User: The target is the PTS EIIA type-1 domain-containing protein from Leuconostoc fallax.

Target sequence: MDWWRKLRRLRKSKLVTISRHHSDMQPLRMAKTAHDIALVAPATGQMQPLINSNLELFRNKMMGDGVMIWPIGGNIIAPVSGIVTNSSSEQLNIKTADDKEVILTFGGENIGIAHLARYLAGQQLHAGDTIGTLNQNMLAAYPKGIDIYVIWTNNNVPSMTYGSVYAGQNIWKINGDSDYEAATDD

Starting binder: VDLMKLLLFILEQLKDDPELRKELRKVVKKLKKKHGGKMKFRLTEEEVREFMKDLAKAFKAYSKDADKLIERLEKKAEELEEEEKKEE

The two are predicted to dock like this:
Amino acid sequence: MDWWRKLRRLRKSKLVTISRHHSDMQPLRMAKTAHDIALVAPATGQMQPLINSNLELFRNKMMGDGVMIWPIGGNIIAPVSGIVTNSSSEQLNIKTADDKEVILTFGGENIGIAHLARYLAGQQLHAGDTIGTLNQNMLAAYPKGIDIYVIWTNNNVPSMTYGSVYAGQNIWKINGDSDYEAATDD
Amino acid sequence: VDLMKLLLFILEQLKDDPELRKELRKVVKKLKKKHGGKMKFRLTEEEVREFMKDLAKAFKAYSKDADKLIERLEKKAEELEEEEKKEE
Repeated sequence: MDWWRKLRRLRKSKLVTISRHHSDMQPLRMAKTAHDIALVAPATGQMQPLINSNLELFRNKMMGDGVMIWPIGGNIIAPVSGIVTNSSSEQLNIKTADDKEVILTFGGENIGIAHLARYLAGQQLHAGDTIGTLNQNMLAAYPKGIDIYVIWTNNNVPSMTYGSVYAGQNIWKINGDSDYEAATDD
Repeated sequence: VDLMKLLLFILEQLKDDPELRKELRKVVKKLKKKHGGKMKFRLTEEEVREFMKDLAKAFKAYSKDADKLIERLEKKAEELEEEEKKEE
């Protein structure tokens, strides 16, 4: 709404013309849909299917499909590349190039175990960028103290593996499932 | 309004009412269909009103106090919106 009005101040009509020309026409989509959108584990730990969540919101995929991780420490990293649409101490929403949204959020009592950096709407992140930290002393004291959820809207693709993951490990590939079902529509 | 926070609150209110939770899930699916199968994570005030109307309709078959429950949910949605405004 407003970030683009600020761009208008400079406008740089040439720059804008160039970017606008291919803004959505994008790449004829072929590459953007299947293999340019990697989803990576945002933390090192034990990855679980959503059906094992204690929270019905996630267990029943009410907000979308995704995964849950019990982290063991380290940094929290961006699970996908894209543009920030919402940022708080407990939640980060990223819109991907194919106009889908991925949420990273927490379950359990976050008694200072996890800390997300704050971002402005419109900022770009890349998968693997550090976006937060985990307090390893508190994780050792409270081993089930926090769940990390990565939720993506309207994709219903099977997870390939559960169990131990490391931060940055590819956990999901978007290979056109939602695009083919786009016939039903979106 | 942050839909995830709102749904978490609603589910807590319905923890002892499995039939109402089932109806909630149906209404959430309807919301997804209105947006082309994509879930919006933030709802406008108008979208919240439509959502609450759909819940009220769905809950009346299963609860004598559906209207009071909906009022409580609407108040929570207002509180969430006010909290978001105070963040900034």

All structures and outcomes here are computed, and none has been tested experimentally. What does the binder replacement F41P do?

Expert: The mutant is predicted to bind better and becomes the parent sequence. In its loop, F41 lies against target M63, E101, I103 and T153, whereas proline keeps only E101. Elsewhere, binder D2 gains a hydrogen bond to target Q91, and binder L7 reaches M63. A stiffer loop may help seat helix 1.

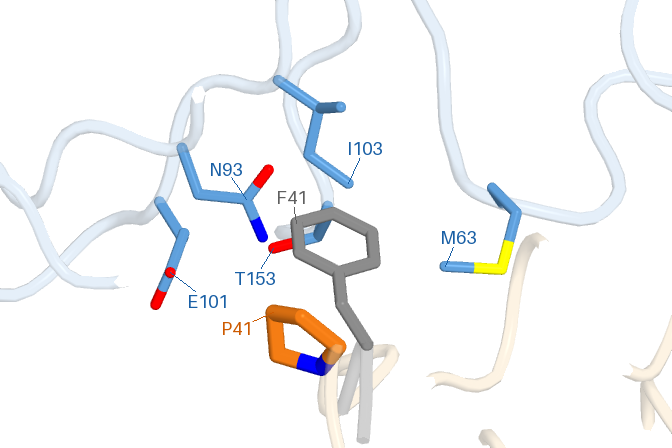
F41P near target M63, E101, I103 and T153, with the old side chain gray, the new one orange and the target blue. Only one of the repeated predictions is pictured each time, with dashes for its possible hydrogen bonds; the text goes by what most predictions agree on, which may be fewer bonds.

User: What about L24I?

Expert: Predicted affinity decreases. Leucine in helix 2 rests on target M62, but isoleucine hardly reaches it and the binder shifts. Branching nearer the backbone may fit less well here.

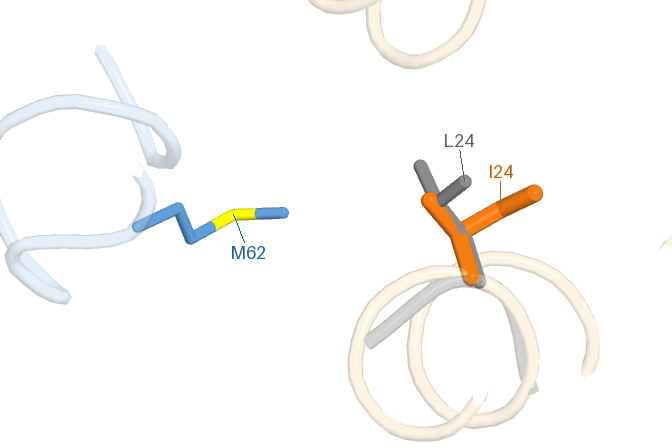
L24I beside target M62, with the old binder superimposed on the new pose.

User: And M4Q, R21A, K29D and K38E together?

Expert: The predicted effect is strongly negative. In helix 1, Q4 hydrogen-bonds to target T105 but gives up methionine's contacts with F58 and I103. A21 loses the salt bridge to target E56, D29 has no steady partner, and E38 still touches target N154. Lost nonpolar contact and charge pairing could both contribute.

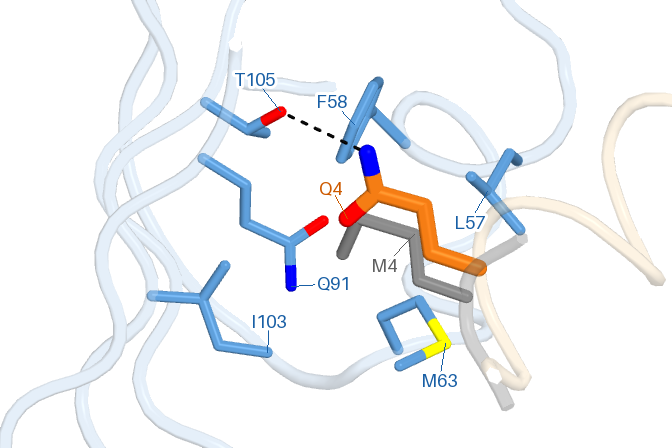
M4Q among target L57, F58, M63, I103 and T105.

User: How does K32R fare?

Expert: Predicted affinity is essentially unchanged, so K32 stays. This helix 2 position keeps its charge and trades a hydrogen bond to target N155 for one to the backbone of target K61.

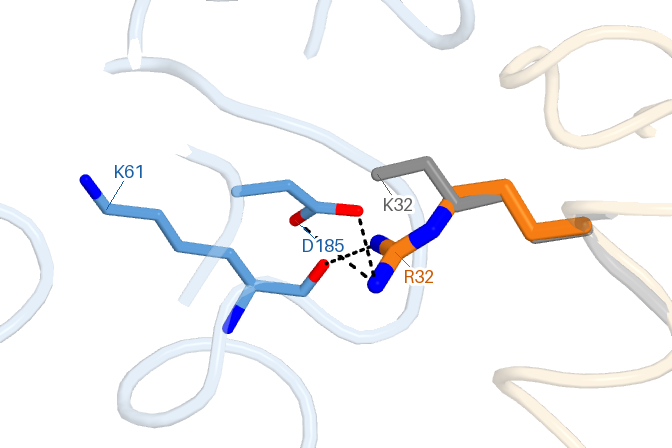
K32R near target K61 and D185, with the binders superimposed.

User: What happens with L11R and P41V?

Expert: This mutant is predicted to bind far worse. Position 11 in helix 1 leaves target L57, its arginine instead touching L55 and hydrogen-bonding to the N54 backbone. V41 adds target I103, and the binder moves. A charge beside nonpolar residues or the loss of proline's rigidity may be responsible.

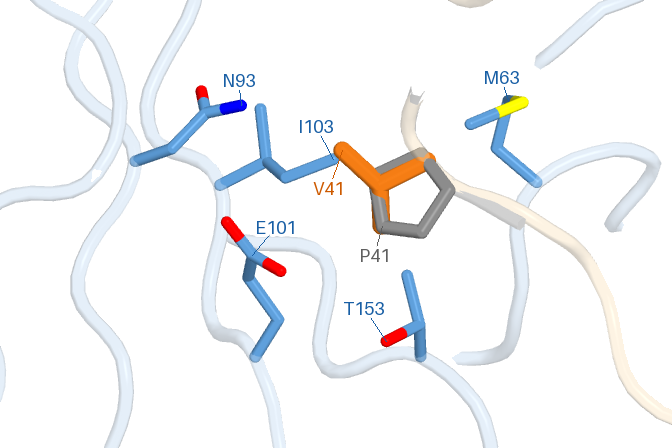
P41V near target E101 and I103, with the binders superimposed.

User: And L11M, R21Q, K29Y and K32Y?

Expert: Predicted affinity decreases sharply. M11 extends from target L57 to E56 and M62, but Q21 loses the E56 salt bridge, and neither tyrosine finds a steady partner. Binder M4 also leaves target T105 as the pose changes. Removing so much positive charge from helix 2 may matter, though no replacement is isolated.

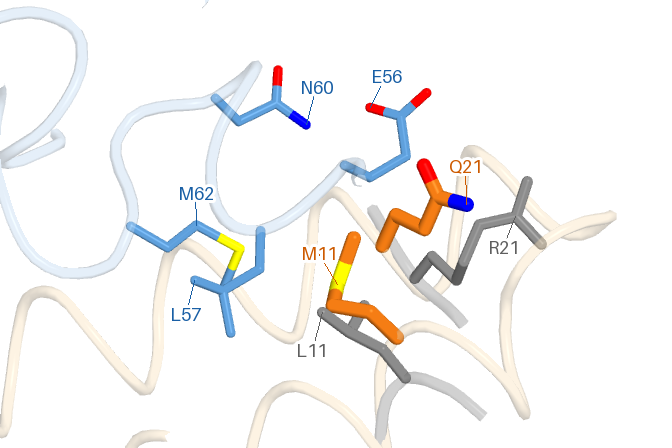
L11M and R21Q beside target E56, L57 and M62.

User: What about L11F with R25K?

Expert: The predicted effect is positive, and both enter the parent sequence. F11 covers target E56 and M62 as well as L57. In helix 2, K25 retains arginine's E56 salt bridge and M62 contact but loses N60. The binder shifts, bringing its M4 against target Q91 and I151 while its L24 leaves M62. The flat ring may suit this patch, but methionine reaches the same residues, so contacts alone cannot assign the credit.

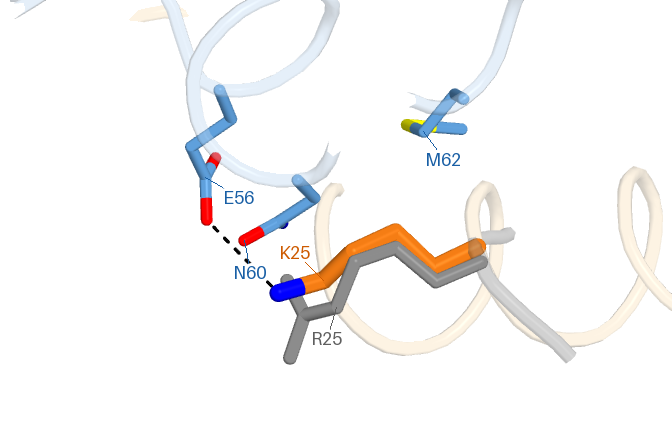
R25K beside target E56, N60 and M62.

User: What does M4S do?

Expert: It is predicted to bind worse. Serine keeps target M63 and hydrogen-bonds to Q91, but loses F58, I103, T105 and I151, and the pose moves. A small polar group probably cannot fill this largely hydrophobic site.

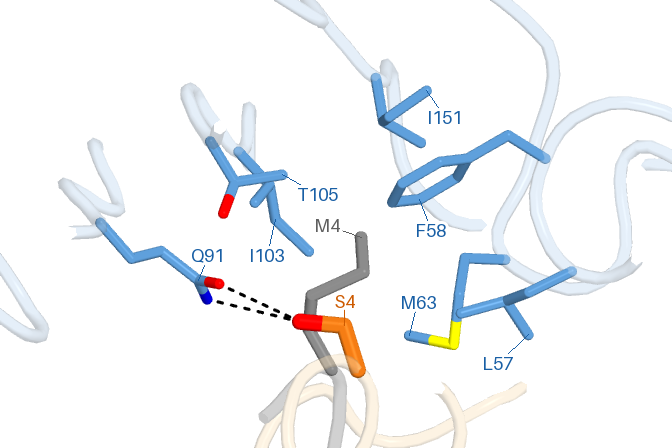
M4S among target F58, M63, Q91, I103, T105 and I151.

User: And D2N, L7E, K38F and R42I?

Expert: Predicted affinity decreases steeply, with no reliable placement of the binder. In the parent sequence, D2 hydrogen-bonds to target N86, Q91 and N93, L7 rests on L57 and M63, K38 touches N154, and R42 grazes T85 and N86. Charge at the nonpolar position 7 is a plausible cause, unconfirmed by this combination.

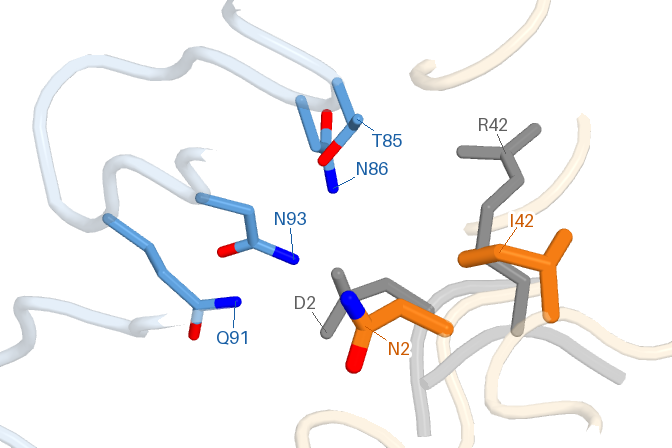
D2N and R42I near target T85, N86, Q91 and N93, with the mutant placed on the parent's pose.

User: How about K5N?

Expert: The predicted effect is neutral, and K5 stays. From helix 1, lysine hydrogen-bonds to target S88 and lies against Q91, while asparagine only brushes N86 and Q91. Those lysine contacts seem dispensable.

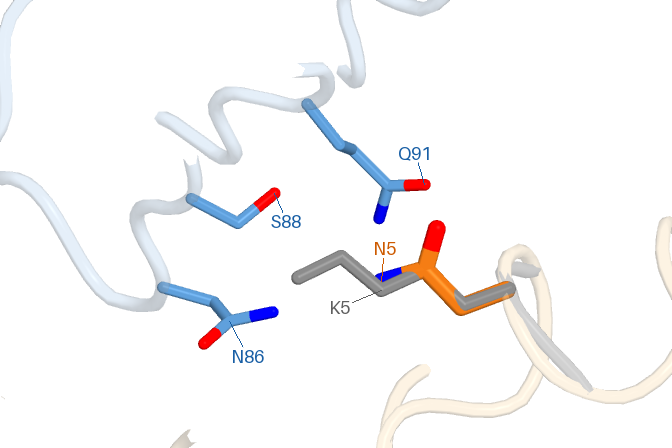
K5N near target N86, S88 and Q91, with the binders superimposed.

User: And E83M?

Expert: Predicted binding is about the same, so it is not kept. The pose shifts, but neither side chain at this helix 4 position holds a target contact.

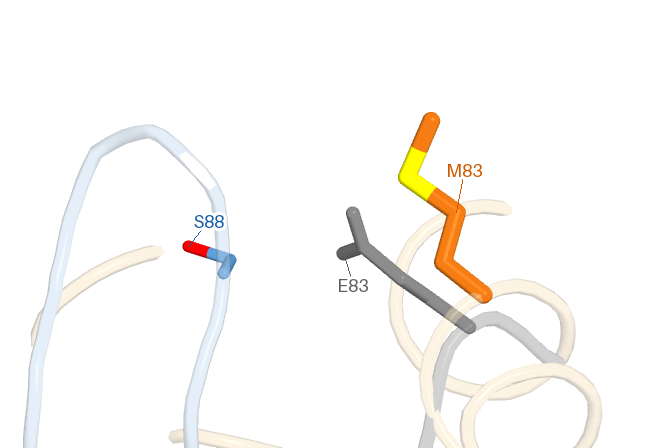
E83M shown with target S88.

User: What happens with L7K?

Expert: The mutant is predicted to bind far worse and has no dependable pose. A charge replaces the leucine lying against target L57 and M63. Together with the mutant containing L7E, this suggests that the site rejects either sign of charge.

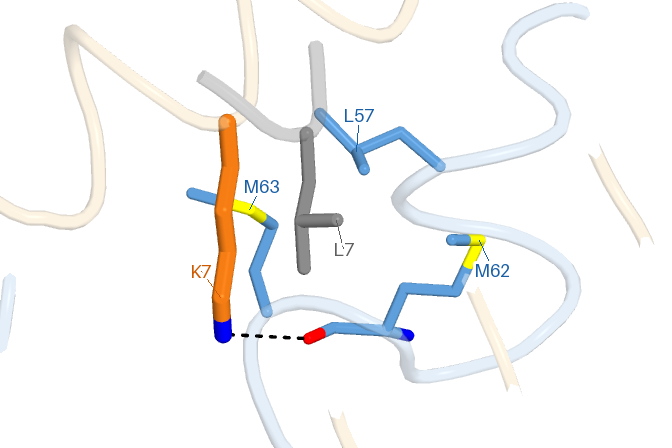
L7K near target L57, M62 and M63.

User: What about R21F, M39V, R42K and E87S?

Expert: Predicted affinity barely changes, and the parent sequence stands. F21 trades its salt bridge for packing against target E56 and M62. In the loop, V39 keeps target M63 and the backbone hydrogen bond to N154, and adds T153, while K42 has no steady partner. Binder S87 loses glutamate's salt bridge to target R118, and binder K25 loses its own to E56. New packing may offset these losses in the shifted pose.

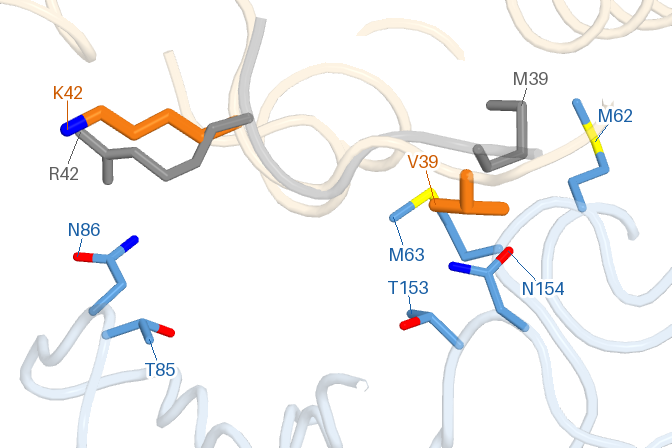
M39V and R42K near target M63, T85, N86, T153 and N154.

User: And D2N, M39I, A61K and E87Q?

Expert: Predicted affinity increases, and all four join the parent sequence. N2 keeps only the hydrogen bond to target Q91. I39 preserves the M63 contact and the backbone bond to N154. Binder position 61, in helix 3, has no steady target contact before or after. Q87, in helix 4, exchanges the salt bridge to target R118 for contact with S88. The binder shifts, and the contacts do not explain the gain.

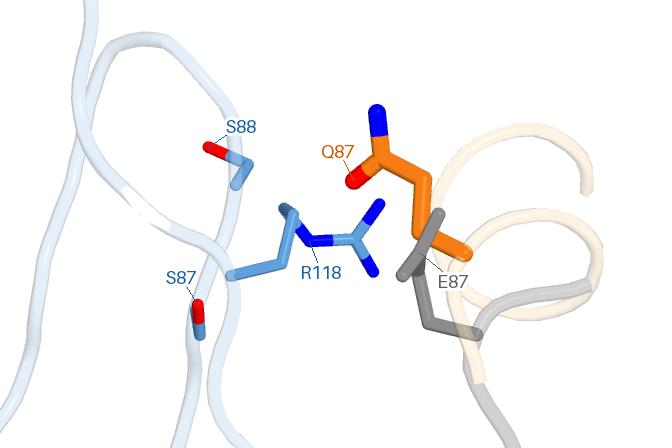
E87Q near target S87, S88 and R118, with the binders superimposed.

User: What does E82I do?

Expert: The predicted effect is negligible, so E82 stays. Neither residue at this helix 4 position steadily touches the target.

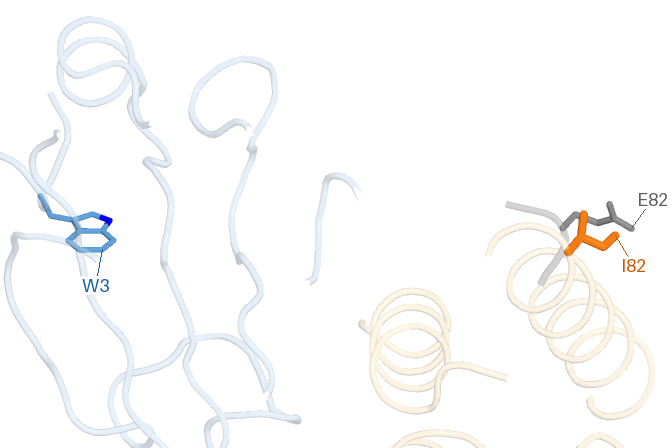
E82I shown with target W3.

User: How about L3F, L8A, I39A and E82Y?

Expert: This mutant is predicted to bind much worse. In helix 1, F3 barely meets target M63, where leucine sits firmly, and A8 loses F58 and most contact with L57. A39 keeps M63 but loses the backbone bond to target N154, and Y82 has no steady partner. As the pose shifts, binder M4 leaves target I151. Poorer hydrophobic packing is a likely, though unisolated, cause.

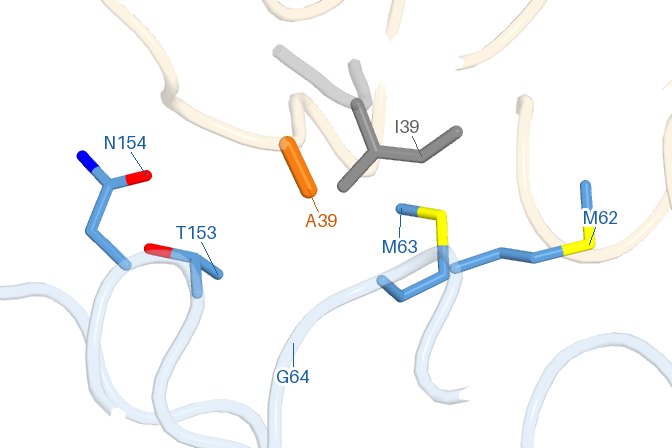
I39A near target M63, T153 and N154.

User: And F11Y with K38R?

Expert: The predicted effect is negative, so neither is kept. Y11 touches target E56, L57 and M62 just as phenylalanine does. R38 keeps target N154 without lysine's close approach to the like-charged K100. The binder moves, and its K25 loses the salt bridge to E56. That loss or the added hydroxyl may hurt, but the cause is uncertain.

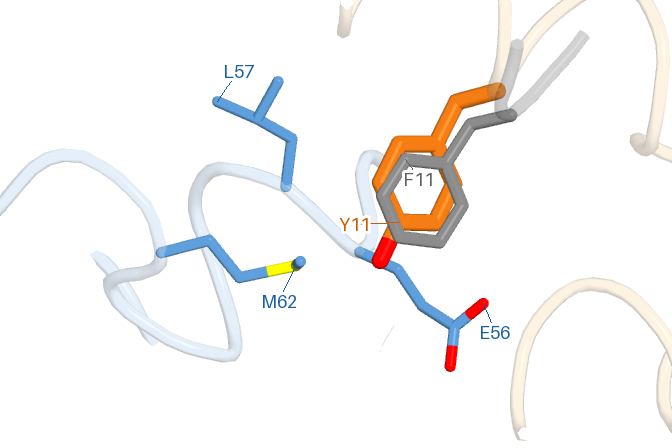
F11Y against target E56, L57 and M62.

User: Which design comes out best overall?

Expert: The one carrying D2N, L11F, R25K, M39I, F41P, A61K and E87Q. It is predicted to bind far better than the start, with a confidently modelled interface.

Final binder: VNLMKLLLFIFEQLKDDPELRKELKKVVKKLKKKHGGKIKPRLTEEEVREFMKDLAKAFKKYSKDADKLIERLEKKAEELEEEEKKQE

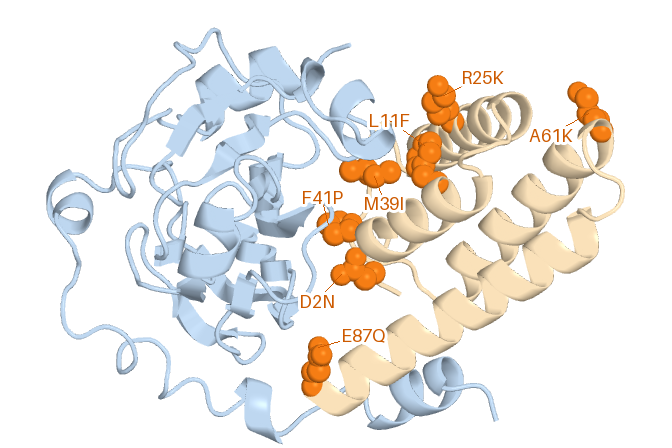
The final complex, with the target pale blue, the binder pale orange and side chains that differ from the start as orange spheres.

User: What does this target want from a binder?

Expert: The predictions favor a nonpolar face on helix 1. Binder M4 reaches target F58, M63, I103, T105 and I151, while binder L3, L7, L8 and F11 cover target L57, F58, M62 and M63. Leucine at 7 and a long hydrophobic side chain at 4 have the clearest support. Phenylalanine at 11 is favored in combination with K25.

In helix 2, binder R21 and K25 pair with target E56, although these salt bridges seem replaceable, and V28 rests on target M62. Leucine is preferred to isoleucine at 24. The loop favors proline at 41 and a nonpolar residue at 39 whose backbone bonds to target N154. Binder positions 5, 32, 82 and 83 tolerate the single replacements tried.

The predictions argue against charge at 7 and small or polar residues at 4. Less certainly, they disfavor arginine or tyrosine at 11 and trimming positions 8 and 39 to alanine.